Substitutions in a nanobody against the bacterial ribonuclease P protein component

Target, ribonuclease P protein component: MVPAQNRLKGAKEIKLLFEKGRGAFGILCGIKYRKNNLKISRFAFVVGLKVSKSAVKRNTAKRRLREAVRKHIKETKPGLDVAIIAKQAIIEAKFDQIEKDVVGLFKKIGLL

Starting nanobody (binder), numbered sequentially rather than by an antibody scheme: EVQLVESGGGLVQAGGSLRLSCVASGISLEGSFNAWYRQPPGNERDWVATILDRITYYADSVKGRFTVSRDNAKNTLYLQMNSLEPEDTATYYCWDFYDDIWGQGTLVTVSS

The predicted pose of the binder on its target:
């Protein structure tokens, strides 16, 4: 699980990502991110209906994204709010592929 | 080829209404993550509204006046704009997150 302090929550904070955030895009997921004024980075995970109509598959994909981030959380730089949004291809992907896509995006935006 | 094409802009008096359309080809908008942005003359592009699955978000400046929606059968994203004000004057763009594609824009001019 992602540590509680690193969880992005609250409707206002998510709205700010849509309003002020930048995007970065991978094969299995994409991100919206913006600077925060905190000494930590925070993460939200989104798996929409376009990814799968199956709630079980969406919940599995969400858990796998959380785990990929959790494995690297201590290495992340502070100061970003990040929403990680799954793409359809994640459903058939292996965990190593998901992890590589997440790490690649984090490097692209300066979080790793 | 993947395309988003906006239409429905024009000249309207303050207090009036317009409905913008964004027709997608080459991708399906069903269940997608879509947004409307606008660029006022001489200014930066501003976020207007987002639709993700069935959840909608609005910029404070348009909340209560604008409604974003999607017609899956027509593969079309809509922005219903009511109670228009001169500060709503802008070129309006639609955007799809999953393919990171923008339309070419449709101009809305609101006269006082």
């Amino acid at each position: 699980m992602v540590p509680a302090q690193n969880r992005l929550k609250g409707a206002k904070e998510i709205k700010l990502l849509f309003e002020k955030g930048r995007g970065a895009f991978g094969i299995l997921c994409g991100i919206k991110y913006r600077k925060n004024n905190l000494k930590i980075s925070r993460f939200a995970f989104v798996v929409g209906l376009k990814v799968s109509k199956s709630a079980v598959k969406r919940n599995t994909a969400k858990r796998r994204l959380r785990e990929a981030v959790r494995k690297h959380i201590k290495e992340t730089k502070p100061g970003l709010d990040v929403a990680i949004i799954a793409k359809q291809a994640i459903i058939e992907a292996k965990f190593d592929q998901i992890e590589k896509d997440v790490v690649g995006l984090f490097k692209k935006i300066g979080l790793l | 080829e993947v395309q988003l094409v906006e239409s429905g802009g024009g000249l309207v008096q303050a207090g009036g209404s317009l409905r913008l359309s964004c027709v997608a080809s080459g991708i399906s908008l069903e269940g997608s993550f879509n947004a409307w942005y606008r660029q006022p003359p001489g200014n930066e592009r501003d976020w207007v509204a987002t639709i993700l699955d069935r959840i909608t978000y609005y910029a404070d400046s348009v909340k209560g006046r604008f409604t974003v929606s999607r017609d899956n059968a027509k593969n079309t994203l809509y922005l219903q704009m009511n109670s228009l004000e001169p500060e709503d004057t802008a070129t309006y763009y639609c955007w799809d997150f999953y393919d990171d594609i923008w339309g070419q824009g449709t101009l809305v001019t609101v006269s006082s």

Every structure and binding outcome described here was predicted by computation, and none was measured.

Round 1. S32L+D53S was made in the starting design, the first reference. Binder S32 (CDR1) grazed target K50, while D53 (CDR2) lay against target G48 and L49 and hydrogen-bonded to the L49 backbone. The modeled complex suggested that the pair greatly loosened binding. No reliable pose emerged, and the two effects could not be separated.

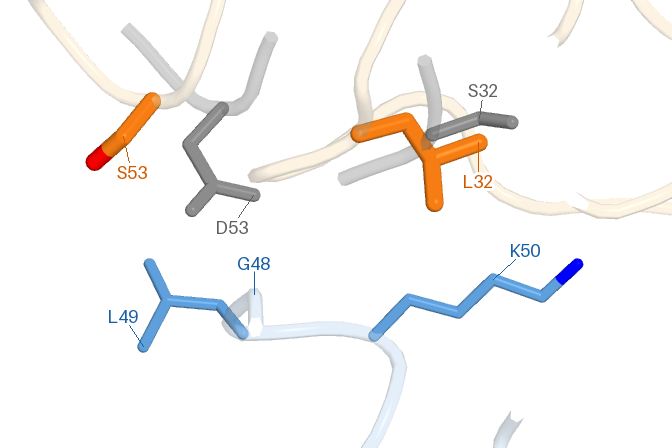
S32L+D53S near target G48, L49 and K50, with old side chains gray, new ones orange and target residues blue. Only one of the repeated predictions is pictured each time, with dashes for its possible hydrogen bonds; the text follows the consensus of the predictions, so the two can differ.

Round 2. D100S shortened a CDR3 side chain that rested on target F25. It appeared highly detrimental to predicted binding. The binder could not be placed with confidence; serine may have been too short to maintain the contact with the ring.

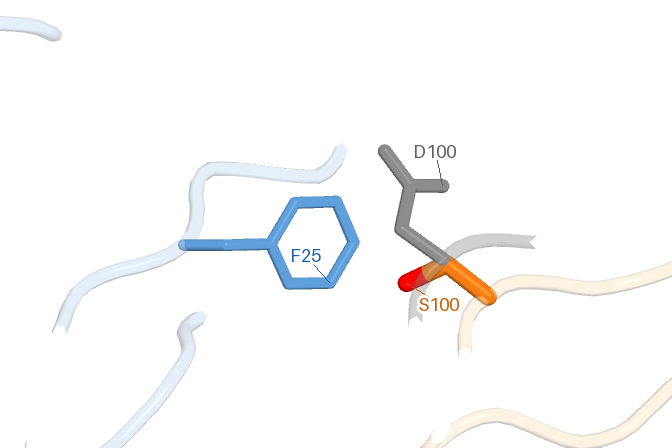
D100S beside target F25.

Round 3. Y57L replaced a CDR2 aromatic that packed against target F18. Following this substitution, the complex showed impaired predicted binding. The pose was uncertain, and the lost contact alone did not establish a cause, although branched leucine may have fitted this surface poorly.

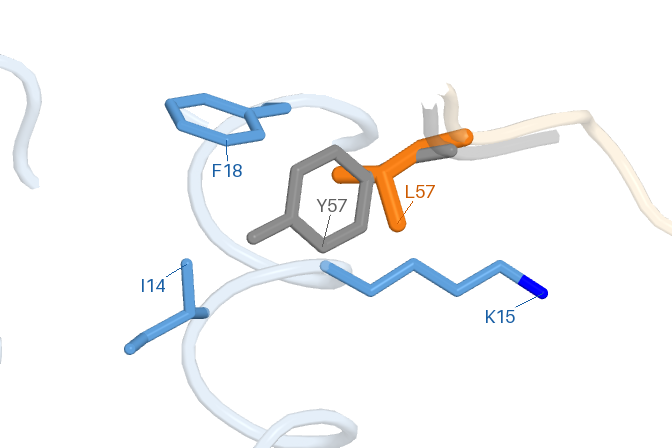
Y57L with target I14, K15 and F18.

Round 4. Y98D altered a CDR3 residue that contacted target K50, I85 and K87. Judged against the reference, the variant's predicted hold was far looser, with no dependable pose. Despite the two lysines, the site probably needed a broad ring against I85 and the lysine hydrocarbon stems more than a negative charge.

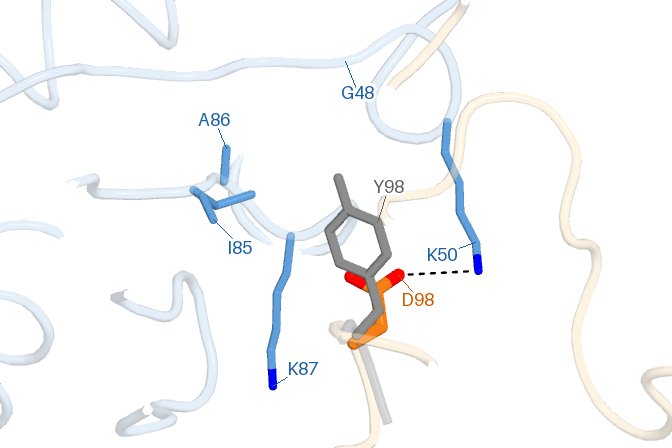
Y98D among target G48, K50, I85, A86 and K87.

Round 5. D53N+Y98F removed the charge from binder D53, beside target G48 and L49, and the hydroxyl from binder Y98, beside target K50, I85 and K87. Modeling suggested that the pair loosened binding severely. Both changes were conservative, yet no credible pose remained, and neither could be singled out.

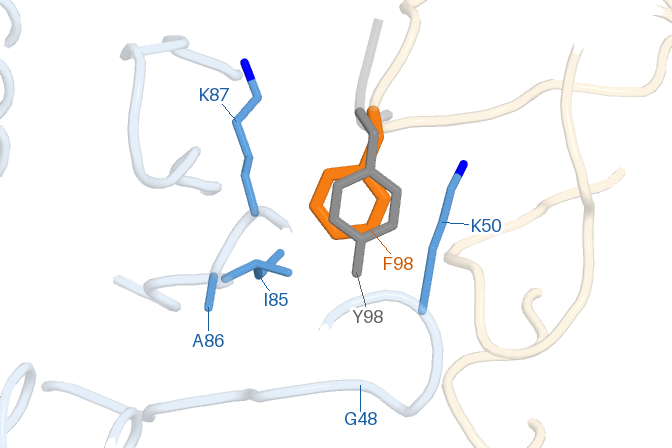
Y98F among target G48, K50, I85, A86 and K87.

Round 6. Y57I+D100V placed β-branched hydrophobic side chains at the binder positions touching target F18 and F25, respectively. The combination appeared strongly detrimental to predicted binding. The pose was unresolved, so either change could have been responsible; simply offering aliphatic groups to these rings did not seem sufficient.

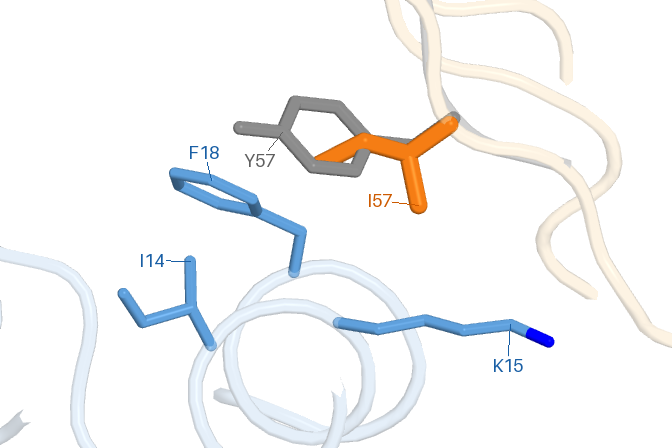
Y57I with target I14, K15 and F18.

Round 7. G31D added a side chain in CDR1, where the glycine had formed a backbone-to-backbone hydrogen bond with target K50. Following the substitution, the complex showed improved predicted binding, and this variant became the reference. D31 packed against target L49 and K50 in place of that bond. Added contact surface and a negative charge near a lysine-rich patch plausibly explained the gain.

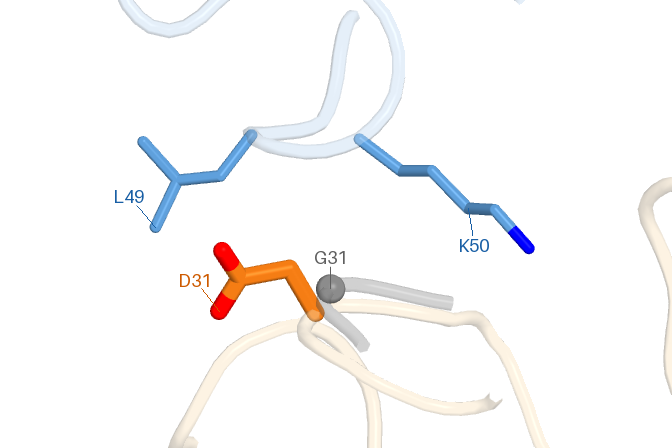
G31D beside target L49 and K50.

Round 8. L52V+D100S shortened binder L52 (CDR2), which only brushed target V46, and D100, which lay on target F25. Relative to the reference, the predicted hold was much looser, and no pose could be trusted. D100S had been similarly damaging alone and could have accounted for the result, leaving the effect of L52V unknown.

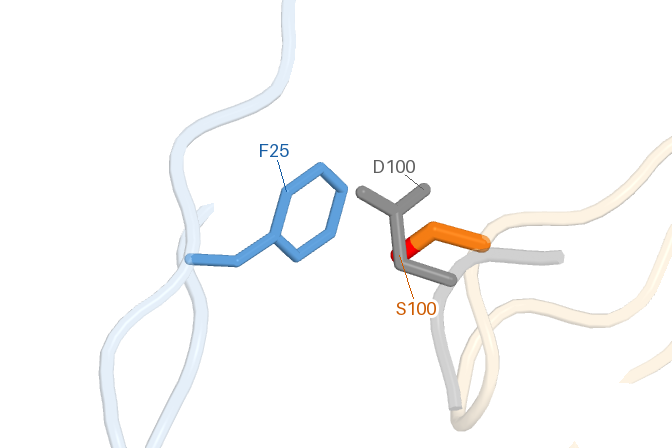
D100S next to target F25.

Round 9. D96Y put a ring at a CDR3 position with no stable target contact. The modeled complex suggested essentially no change in binding, and the reference was retained. Y96 made marginal contact with target K50, while binder D31 lost its packing on that lysine, so one small contact may have been traded for another.

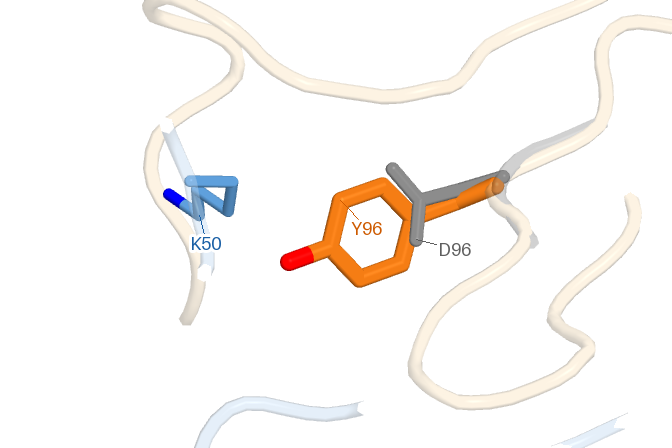
D96Y near target K50.

Round 10. S28D changed a CDR1 residue whose backbone hydrogen-bonded to target K50. It appeared detrimental to predicted binding. The bond persisted, but in the framework, binder W47 lost contact with target K15 and binder D60 came close to the like-charged target E19. A less favorable seating of the whole nanobody may have been the cause.

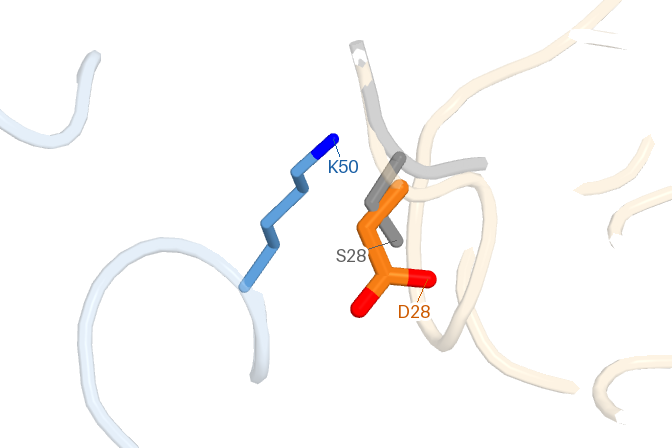
S28D beside target K50.

Round 11. L52F+D100N enlarged binder L52, at the edge of target V46, and neutralized binder D100, on target F25. Following these substitutions, the complex showed improved predicted binding, and both entered the reference. F52 packed against target V46 and G48, and N100 kept the F25 contact. The ring may have filled spare space, and an amide may have suited F25 better than a carboxylate, but neither was tested alone.

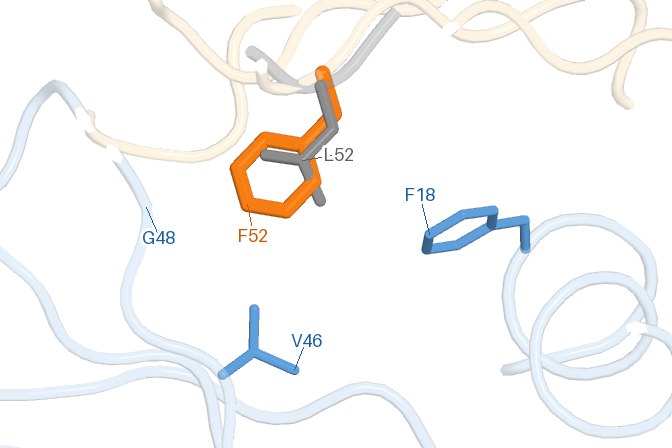
L52F with target F18, V46 and G48.

Round 12. F33Y added a hydroxyl to a CDR1 ring that packed against target F18 and I85. Compared with the reference, the predicted hold was firmer, and the substitution was carried forward. Y33 kept both contacts, so packing did not explain the gain. The hydroxyl may have supplied a polar interaction at no cost to the hydrophobic fit.

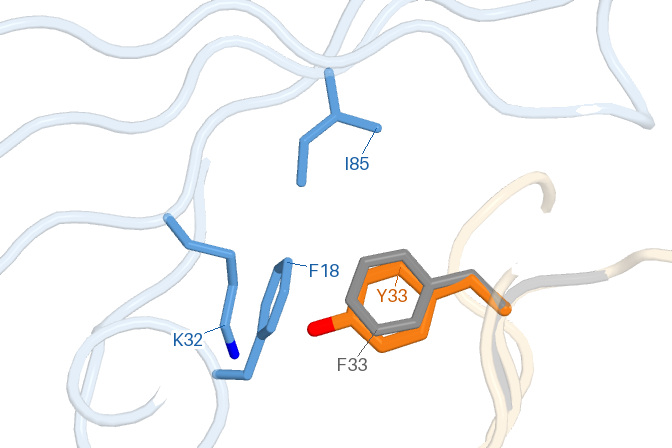
F33Y with target F18, K32 and I85.

Round 13. D53S+Y57G trimmed two CDR2 residues: D53, which contacted target G48 and L49, and Y57, which by then lay against target K15 and F18. The modeled complex suggested that the pair tightened binding, and it became the reference. S53 made no steady contact, and G57 only grazed target K15 and E19. However, binder Y33, W47 and I55 gained packing on target K32, K20 and K15, respectively, and binder K63 no longer sat near the like-charged target K15. Less bulk or a more flexible loop may have let the binder settle closer, though neither substitution could be credited alone.

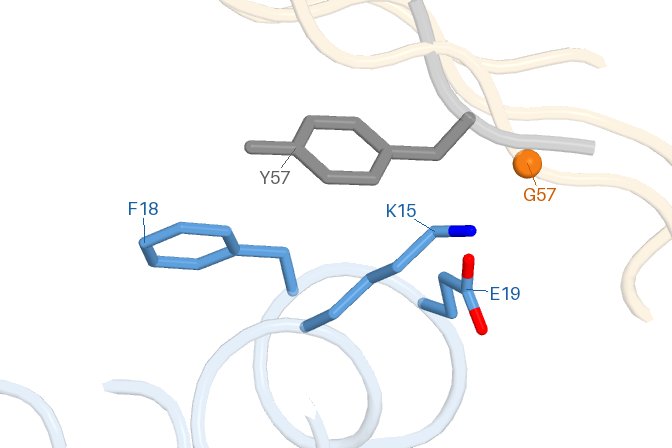
Y57G near target K15, F18 and E19.

Round 14. T56N+N100D changed binder T56 (CDR2), in faint contact with target K15, and restored the charge at binder position 100, on target F25. The pair appeared very detrimental to predicted binding. N56 still skimmed K15, but D100 lost steady contact, binder S32 left target K50, and binder Y33 left target K32 and I85. This was consistent with F25 preferring a neutral neighbor, although T56N may have contributed.

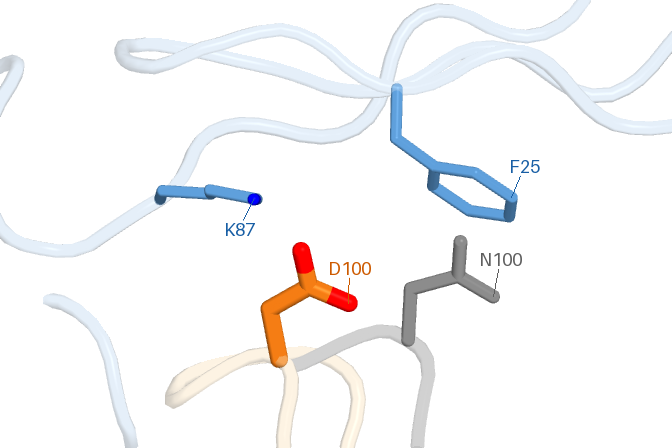
N100D near target F25 and K87.

Round 15. G57D introduced a carboxylate where binder G57 lightly touched target K15 and E19. Following the substitution, the complex showed greatly impaired predicted binding and no reliable pose. Aspartate may have been repelled by E19, crowded the repacked interface or restricted a backbone shape permitted by glycine.

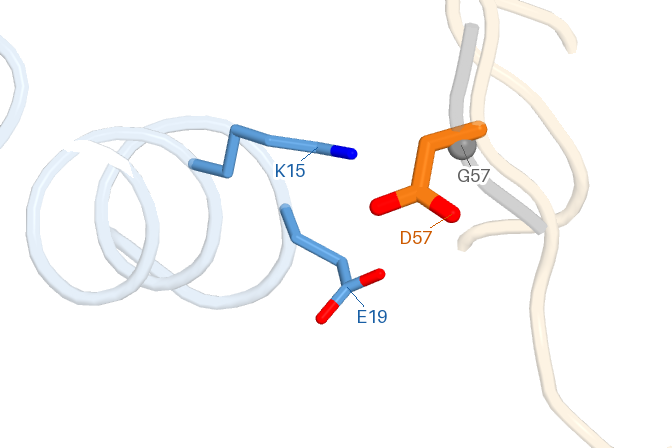
G57D near target K15 and E19.

Round 16. S28D+F52V altered binder S28, backbone-bonded to target K50, and binder F52, which now packed on target F18 and V46. Judged against the reference, the predicted hold was far looser, and the pose was uncertain. S28D had been unfavorable alone, and removing the ring probably added to the loss, although its share was not isolated.

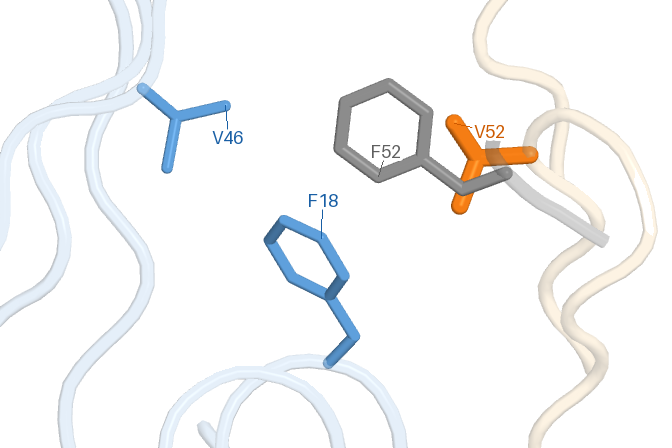
F52V beside target F18 and V46.

The best design was that of round 13, carrying G31D+F33Y+L52F+D53S+Y57G+D100N. It had a confidently modeled interface and was predicted to bind far better than the starting nanobody.

Final sequence: EVQLVESGGGLVQAGGSLRLSCVASGISLEDSYNAWYRQPPGNERDWVATIFSRITGYADSVKGRFTVSRDNAKNTLYLQMNSLEPEDTATYYCWDFYDNIWGQGTLVTVSS

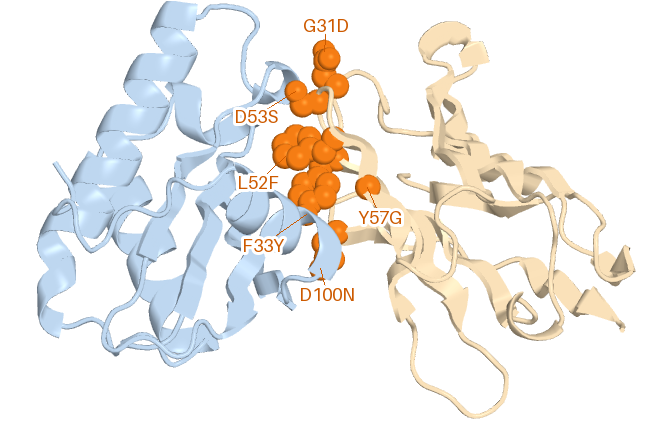
The final complex, with the target pale blue, the binder pale orange and side chains that differ from the start as orange spheres.

Overall, the predictions favored aromatic coverage of the target's exposed hydrophobic residues. Binder Y33 covered target F18, K32 and I85, and in the final model also hydrogen-bonded to the F18 backbone, a possible reason for preferring tyrosine. Binder F52 covered target F18 and V46, binder W95 and F97 lay on target F25, and binder Y98 spanned target K50, I85 and K87. Binder W47 and I55 extended the packing along the target helix from K15 to K20.

Around this core, the predictions favored aspartate at binder position 31, which formed a salt bridge with target K53 in the final model, and retention of S28 and S32 beside target K50. They also favored neutral asparagine at binder position 100 and small residues at 53 and 57, although these were gained only in paired substitutions.

The predictions disfavored adding acidic residues merely because the target is rich in lysine: aspartate at binder positions 28, 57 and 98 each weakened modeled binding. Also disfavored were serine at 100, leucine at 57 and, on evidence from pairs only, valine at 52 or 100 and isoleucine at 57.